# Shaping a minibinder for a YlmC/YmxH sporulation protein

A tryptophan near the start of the target chain, with its broad indole ring, is the landmark of this site. The target is a YlmC/YmxH family sporulation protein from Thermoactinomycetaceae, possibly just one domain of it. The binder is an 81-residue miniprotein. All structures and effects here are computed, with each outcome resting on how a predicted interface is rated, and nothing is measured.

Target: MRWSEFAEKECIDLVNGERLGNFLHADLTFHPQTGKIESILIPVGSSWFKKKSRQIELSWRLVKKVGPEMVIISTAEQKG

Starting binder: SPPKYRLILRTNKGREYEFASNDAEELIEAARRLVKKGEPPVSIDVEVADPQEDLEVMLSLLAATILINIKAGYPPARIKQ

Computed backbone of the complex, before any changes:
């Protein structure tokens, strides 16, 4: 699966039952010395009149499942 | 078995490169070689066999390729959308 395909999927938070949007305009955060990925910044909502008003920071570790149409996250983190 | 990871790069000269390996570090080194010869990537895409298992690797390849440009004094590559 390419990132370009992954990024189009809808992100669903199981804990809150909330649709968070997709990753098409997401930013990545990483450690500048090592390049180790930390989190994905997802813009909240899109609007004809908004460029970017708020971002949700998600650790990549919160991803539980990658499906054909959606990415499932849980804000109640599972380690391992 | 087929390679787990692919790095798809379009460069400042309009060329497209695809590198494939089971070792993500080999892909990062391929991007470094392009930058060293003055052909930095301007667009990145990454493919992994199973994003359920390899999400960290997918994201780390994107980040590493962006950092390579910055450390060499080039504009960061853009992630393909």
């Amino acid at each position: 699966m390419r990132w370009s395909e992954f990024a189009e999927k809808e992100c669903i938070d199981l804990v809150n039952g909330e649709r968070l949007g997709n990753f098409l305009h997401a930013d990545l955060t990483f450690h500048p010395q090592t390049g180790k990925i930390e989190s994905i910044l997802i813009p909240v909502g899109s609007s004809w009149f908004k460029k970017k008003s708020r971002q949700i920071e998600l650790s990549w570790r919160l991803v539980k499942k990658v499906g054909p149409e959606m990415v499932i996250i849980s804000t109640a983190e599972q380690k391992g | 078995s087929p390679p787990k990871y692919r790095l798809i790069l379009r460069t400042n000269k309009g060329r497209e490169y695809e590198f494939a390996s089971n070792d993500a570090e080999e892909l990062i080194e391929a991007a470094r070689r392009l930058v060293k010869k003055g052909e930095p990537p301007v667009s990145i895409d990454v493919e992994v066999a199973d994003p359920q298992e390899d999400l960290e690797v997918m994201l780390s390849l994107l980040a590493a390729t962006i950092l390579i440009n910055i450390k060499a004094g080039y504009p960061p590559a853009r992630i393909k959308q």

The binder's third strand runs along target Met1 to Ser4, while its second helix lies across the landmark Trp3 and nearby nonpolar residues. Every swap is in the binder. Each variant is built on and compared with the running best, initially the starting binder.

## 1. Leu59Val

Q: Leu59, in the second helix, nestles among target Trp3, Leu28, Ile37, Ile40 and Trp60. What's the verdict on Leu59Val?

A: Unfavourable, with far weaker predicted binding and no reliable placement on the target. Valine is shorter and branches beside the backbone, so it probably fits this hydrophobic pocket poorly.

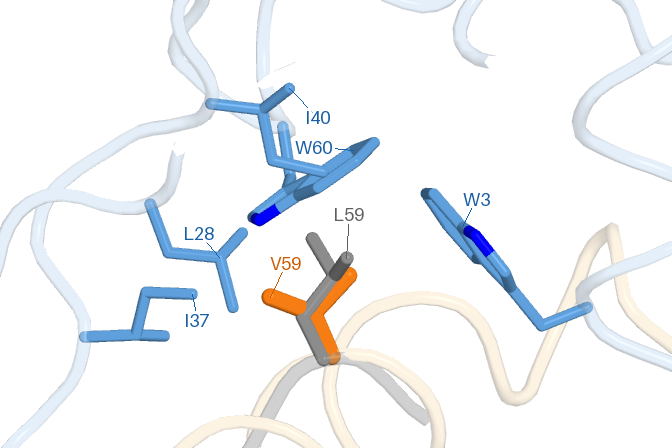
Leu59Val with target Trp3, Leu28, Ile37, Ile40 and Trp60, showing the old side chain in gray, the new in orange and the target's residues in blue. Throughout, dashed lines are the polar contacts of just the one model drawn; the text follows the consensus of the predictions, so the two can differ.

## 2. Pro51Ala + Leu59Ala

Q: Pro51, early in the same helix, touches target Met1 and Val66, and Leu59 occupies the pocket. Is Pro51Ala + Leu59Ala tolerated without loss of affinity?

A: No, predicted affinity drops sharply and the pose becomes uncertain. Alanine likely leaves the pocket mostly empty, though the proline swap may also contribute.

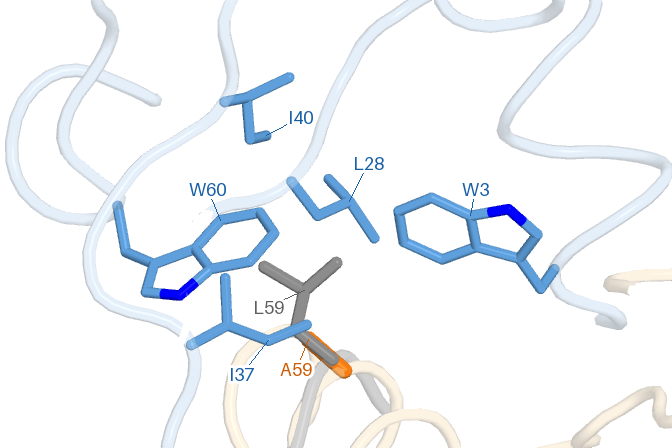
Leu59Ala with target Trp3, Leu28, Ile37, Ile40 and Trp60.

## 3. Glu47Met + Leu67Val

Q: Strand residue Glu47 lies against target Met1 and Arg2, and helix residue Leu67 against target Phe30. Should I worry about Glu47Met + Leu67Val?

A: Yes, binding is predicted to worsen. Met47 keeps only Arg2, while Val67 touches Phe30 and target Gly35. Binder Asp45 gains a salt bridge to Arg2, but it and binder Ile8 stop nestling against that arginine, and Asp45 loses its hydrogen bond to the target's Ser4 backbone. A looser strand edge may be the cost.

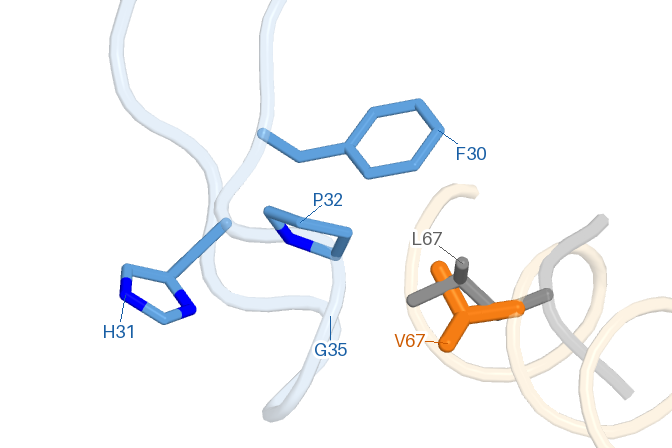
Leu67Val with target Phe30, His31, Pro32 and Gly35.

## 4. Asp45Ser + Leu55Asn

Q: Strand residue Asp45 touches target Arg2 and hydrogen-bonds to the Trp3 and Ser4 backbone and Ser4's side chain. Helix residue Leu55 meets target Phe6 and Val63. How does Asp45Ser + Leu55Asn fare?

A: Badly: predicted binding is much weaker, with no dependable pose. Losing the carboxylate could matter, as could putting a polar amide against nonpolar neighbours.

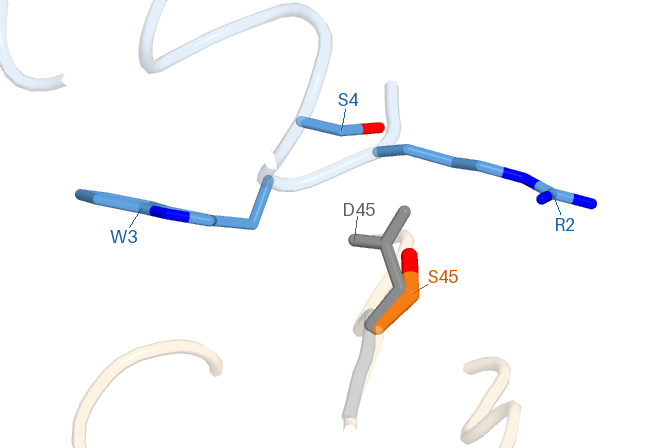
Asp45Ser, laid onto the earlier design's pose, with target Arg2, Trp3 and Ser4.

## 5. Gln52Asn + Ala63Arg

Q: In the helix, Gln52 hydrogen-bonds to the backbone of target Lys64 and Val66 and touches Lys65, while Ala63 meets target Phe30. Is Gln52Asn + Ala63Arg tolerated?

A: No, affinity is predicted to fall. The shorter Asn52 holds only Val66. Arg63 touches target Phe30, Gly35 and Ile37 and bonds to Gly35's backbone, but binder Leu59 loses target Ile40. Either reduced reach at 52 or crowding at 63 could be responsible.

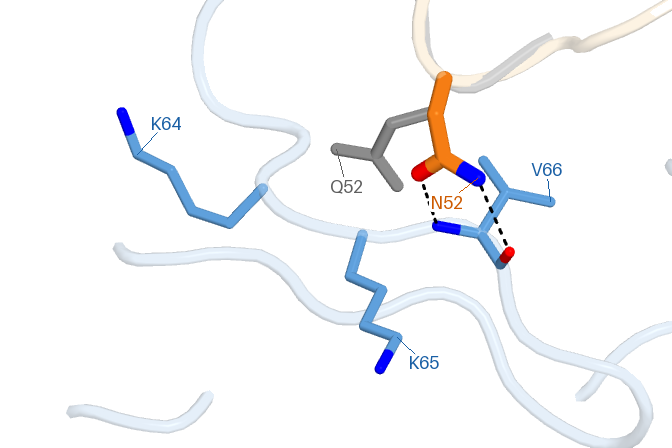
Gln52Asn with target Lys64, Lys65 and Val66.

## 6. Asp45Asn + Glu47Lys

Q: Asp45 and Glu47 both flank target Arg2, with Asp45 also bonding to Trp3 and Ser4. Might Asp45Asn + Glu47Lys wreck binding?

A: Yes, the prediction is far worse, and no convincing complex emerges. Removing both negative charges and adding a positive one beside an arginine plausibly causes repulsion.

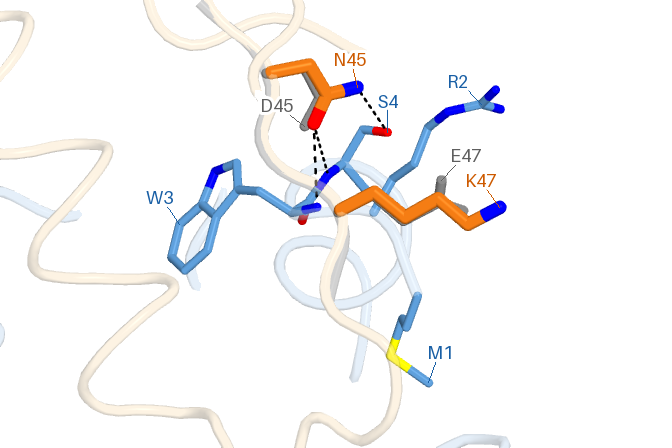
Asp45Asn + Glu47Lys with target Met1, Arg2, Trp3 and Ser4.

## 7. Ile8Val

Q: Ile8, on the first strand, rests against target Arg2. What's the verdict on Ile8Val?

A: Neutral. Predicted binding is about the same, and the running best stays. Valine only grazes Arg2, suggesting that this contact contributes little.

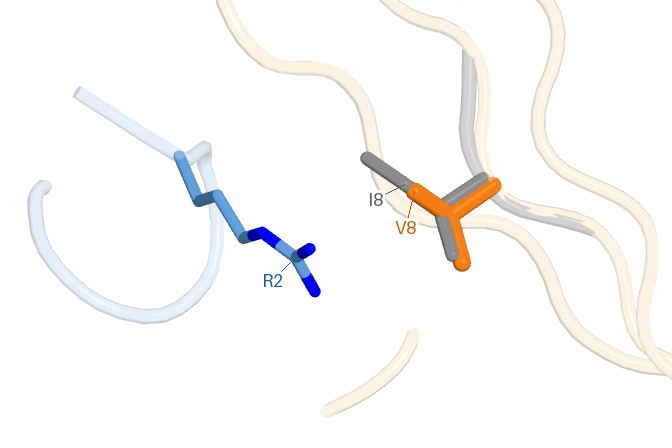
Ile8Val with target Arg2.

## 8. Met58His

Q: Helix residue Met58 leans on target Trp3. Is Met58His tolerated without loss of affinity?

A: No, the predicted loss is large, and the binder's position becomes doubtful. A flexible, nonpolar methionine can probably mould to the indole in a way that a rigid, polar ring cannot.

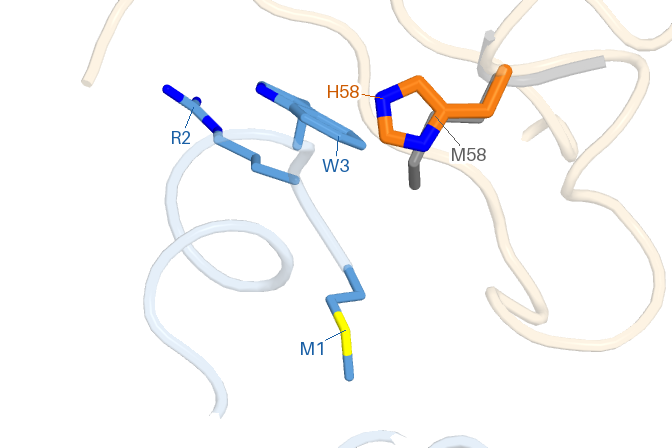
Met58His, laid onto the earlier design's pose, with target Met1, Arg2 and Trp3.

## 9. Leu59Ile

Q: Leu59 sits in the pocket between target Trp3 and Trp60. Should I worry about Leu59Ile?

A: Yes, binding is predicted to worsen greatly, with no settled pose. Isoleucine matches leucine in size and greasiness, so shape probably matters too: like valine, it branches close to the backbone.

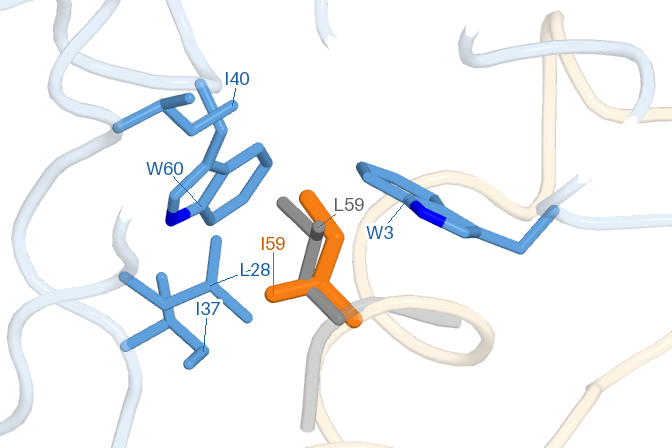
Leu59Ile with target Trp3, Leu28, Ile37, Ile40 and Trp60.

## 10. Glu47Asn + Gln52Glu

Q: Glu47 touches target Met1 and Arg2, and Gln52 bonds to the backbone of target Lys64 and Val66. What's the verdict on Glu47Asn + Gln52Glu?

A: Unfavourable, with weaker predicted binding. Asn47 adds hydrogen bonds to the Met1 and Arg2 backbone, and binder Leu55 gains target Trp60. Glu52 touches target Lys65 and Val66 and keeps the Val66 bond, but loses the one to Lys64, perhaps because a carboxylate cannot donate a hydrogen bond. The charge lost at 47 may also count.

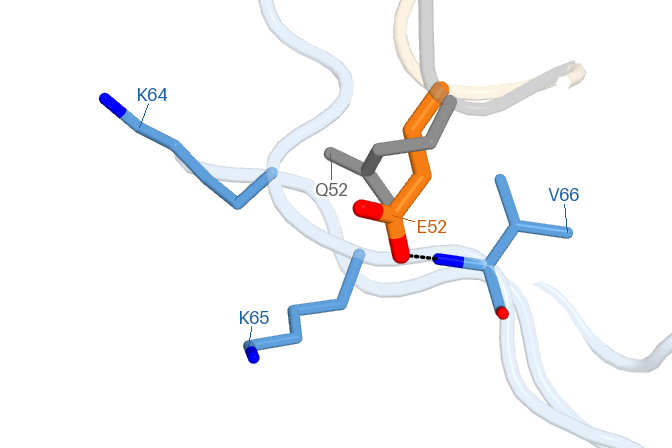
Gln52Glu with target Lys64, Lys65 and Val66.

## 11. Leu59Lys + Ile66Met

Q: Leu59 fills the pocket, while Ile66, further along the helix, just brushes target Phe30. Is Leu59Lys + Ile66Met tolerated?

A: No, predicted affinity falls steeply and no pose is trustworthy. Burying a charge in the nonpolar pocket is the likelier cause, though Met66 is not tested alone.

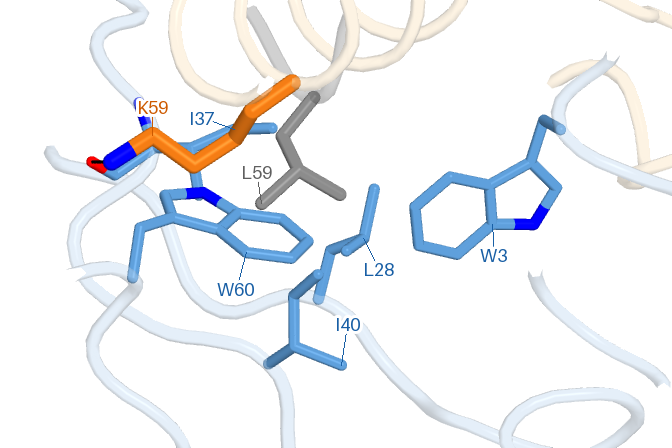
Leu59Lys with target Trp3, Leu28, Ile37, Ile40 and Trp60.

## 12. Glu47Pro + Gln81Phe

Q: Glu47 lies along target Met1 and Arg2. Gln81, the binder's last residue, touches target Leu24 and bonds to its backbone. Might Glu47Pro + Gln81Phe wreck binding?

A: Yes, predicted binding is far worse, without a reliable pose. Proline may distort the strand between binder Val46 and Val48, which pair with the target's backbone, and phenylalanine's side chain cannot hydrogen-bond as glutamine's does.

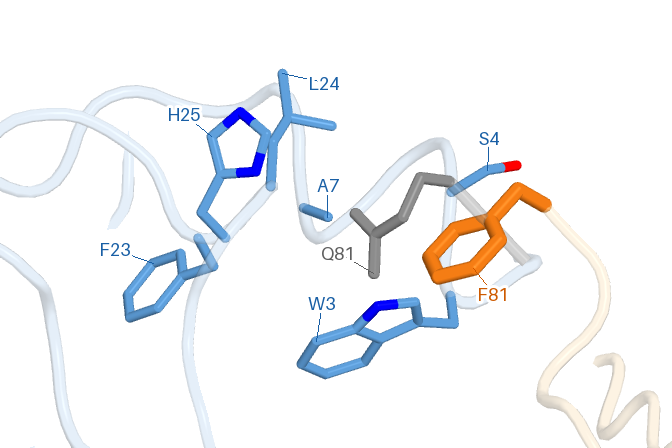
Gln81Phe with target Trp3, Ser4, Ala7, Phe23, Leu24 and His25.

## 13. Ser60Asn

Q: Helix residue Ser60 makes only glancing contact with target Ile37. What's the verdict on Ser60Asn?

A: Favourable: predicted binding improves, and this becomes the running best. Asn60 rests against target Lys36 and hydrogen-bonds to Ile37's backbone. The longer polar side chain seems to span a gap that serine leaves open.

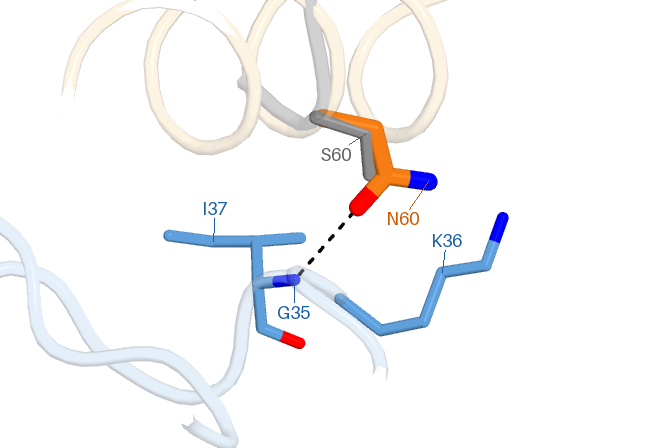
Ser60Asn with target Gly35, Lys36 and Ile37.

## 14. Ile8Gln + Met58Tyr

Q: Ile8 touches target Arg2, and Met58 touches target Trp3. Is Ile8Gln + Met58Tyr tolerated without loss of affinity?

A: No, predicted affinity drops heavily and the pose is unresolved. As with histidine, a rigid ring at 58 may fit poorly, although glutamine at 8 could also disturb the binder's fold.

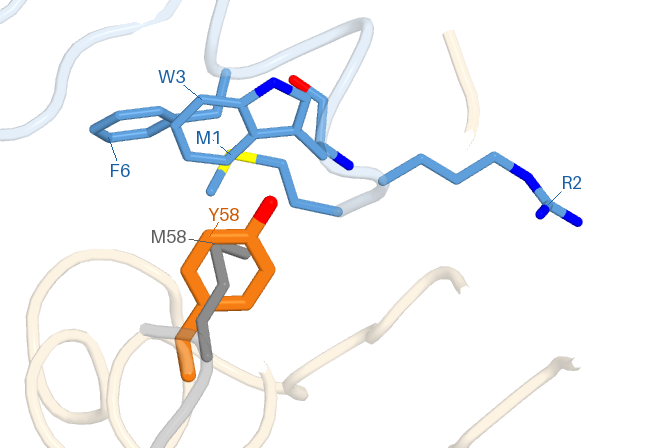
Met58Tyr with target Met1, Arg2, Trp3 and Phe6.

## 15. Asp45Glu + Ile66Lys

Q: Asp45 engages target Arg2, Trp3 and Ser4, and Ile66 now rests against target Phe30. Should I worry about Asp45Glu + Ile66Lys?

A: No, the pair is predicted to enhance binding, and both swaps join the running best. Glu45 preserves the charge and hydrogen bonds, and Lys66 still meets Phe30. Binder Met58 gains target Phe6, while binder Ile8 loses Arg2. These modest shifts do not reveal which swap helps.

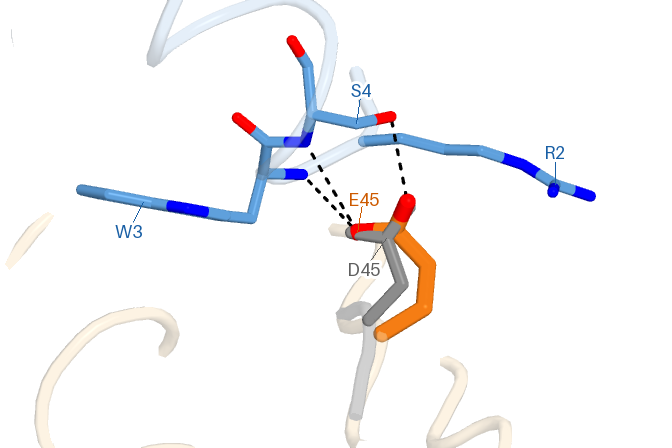
Asp45Glu with target Arg2, Trp3 and Ser4.

## 16. Ala63Ser + Ile79Leu

Q: Ala63 touches target Phe30, and Ile79, in the binder's tail, touches target Trp3 and Leu28. How does Ala63Ser + Ile79Leu fare?

A: Well: predicted binding improves, and both swaps are carried forward. Ser63 keeps Phe30 and adds a hydrogen bond to the backbone of target Gly35, while Leu79 keeps the same partners. Gaining that bond with little added bulk may help, though the leucine may also fit better.

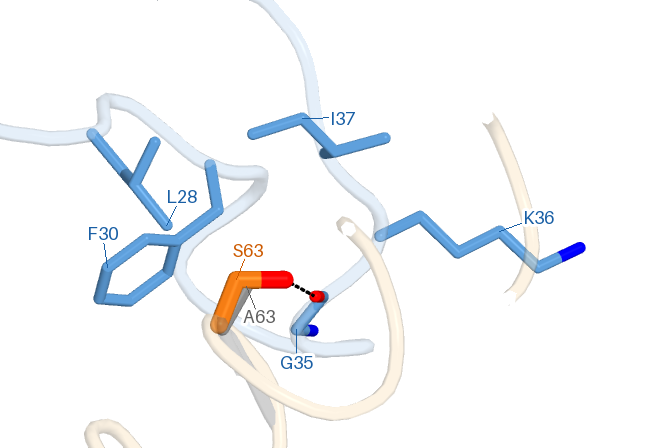
Ala63Ser with target Leu28, Phe30, Gly35, Lys36 and Ile37.

## 17. Leu62Met + Ser63Val

Q: Helix residue Leu62 meets target Trp3 and Leu28, and Ser63 touches Phe30 and bonds to Gly35. Is Leu62Met + Ser63Val tolerated?

A: No, affinity is predicted to decline. Met62 keeps its partners, and Val63 touches target Leu28, Phe30, Gly35 and Ile37 but loses the hydrogen bond. Binder Met58, Lys66 and Leu67 lose target Phe6, Phe30 and Pro32 respectively, and binder Lys80 nears the like-charged target Arg2. Extra bulk may be nudging the helix out of place.

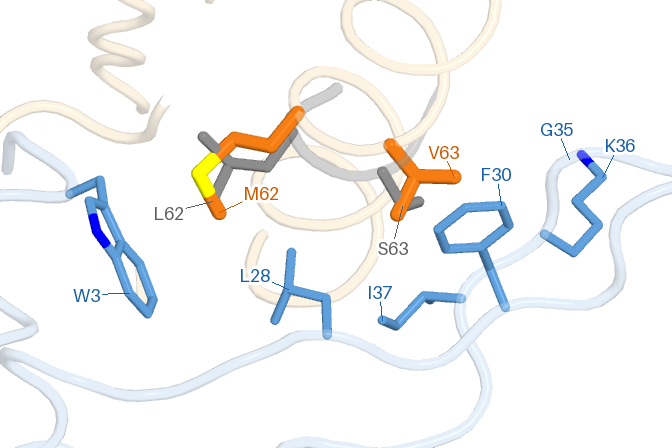
Leu62Met + Ser63Val with target Trp3, Leu28, Phe30, Gly35, Lys36 and Ile37.

## 18. Glu47Asp + Ile70Thr

Q: Glu47 touches target Met1 and Arg2, while helix residue Ile70 only skims target Phe30. Might Glu47Asp + Ile70Thr wreck binding?

A: No, it seems to leave predicted binding about the same, and neither swap is kept. Asp47 stays against Arg2 and bonds to Met1's backbone, while Thr70 makes no lasting contact. Keeping the acid and altering only a fringe contact probably changes little.

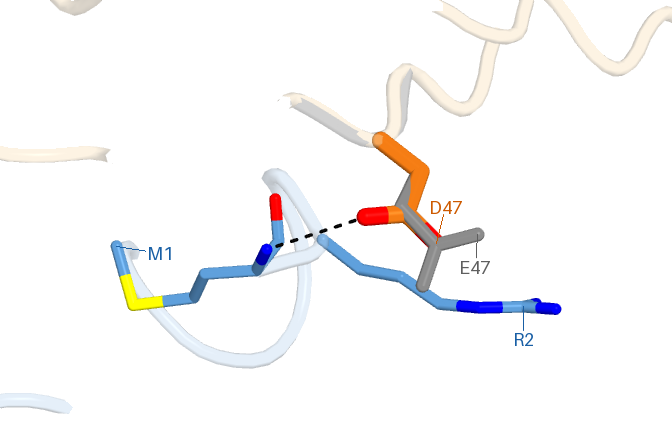
Glu47Asp with target Met1 and Arg2.

## The overall best design

Variant 16 is the best, carrying Asp45Glu + Ser60Asn + Ala63Ser + Ile66Lys + Ile79Leu. It is predicted to bind far better than the start, with a confidently modelled interface. In that model, binder Lys66 also forms a salt bridge with target Asp27, and binder Lys71 bonds to the backbone of target Gln33.

Final binder: SPPKYRLILRTNKGREYEFASNDAEELIEAARRLVKKGEPPVSIEVEVADPQEDLEVMLNLLSATKLINIKAGYPPARLKQ

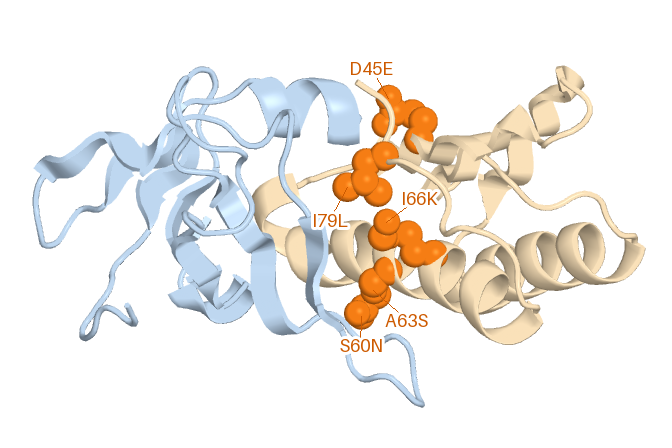
The whole final complex, with the target pale blue, the binder pale orange and side chains that differ from the start as orange spheres.

## What this target wants

The predictions favor a nonpolar helix face over target Trp3 and its neighbours. Binder position 59 appears to need leucine, since even isoleucine fares far worse, and 58 prefers methionine to the rings tried. Leu55, Leu62, Leu67 and Leu79 complete this surface, though none is tested alone.

Along the strand, the predictions favor keeping the backbone pairing of binder Val46 and Val48, with acidic side chains at 45 and 47 beside target Arg2. At the rim, they favor polar groups that reach the target's backbone: asparagine at 60, supported by a single swap, and glutamine at 52 and serine at 63, supported only by paired swaps. Lysine at 66 suits target Phe30 and Asp27, while positions 8 and 70 appear to tolerate modest trimming.

They disfavor shrinking, reshaping or charging position 59 and, less certainly, removing the strand's acids, putting proline in that strand or adding bulk at 63.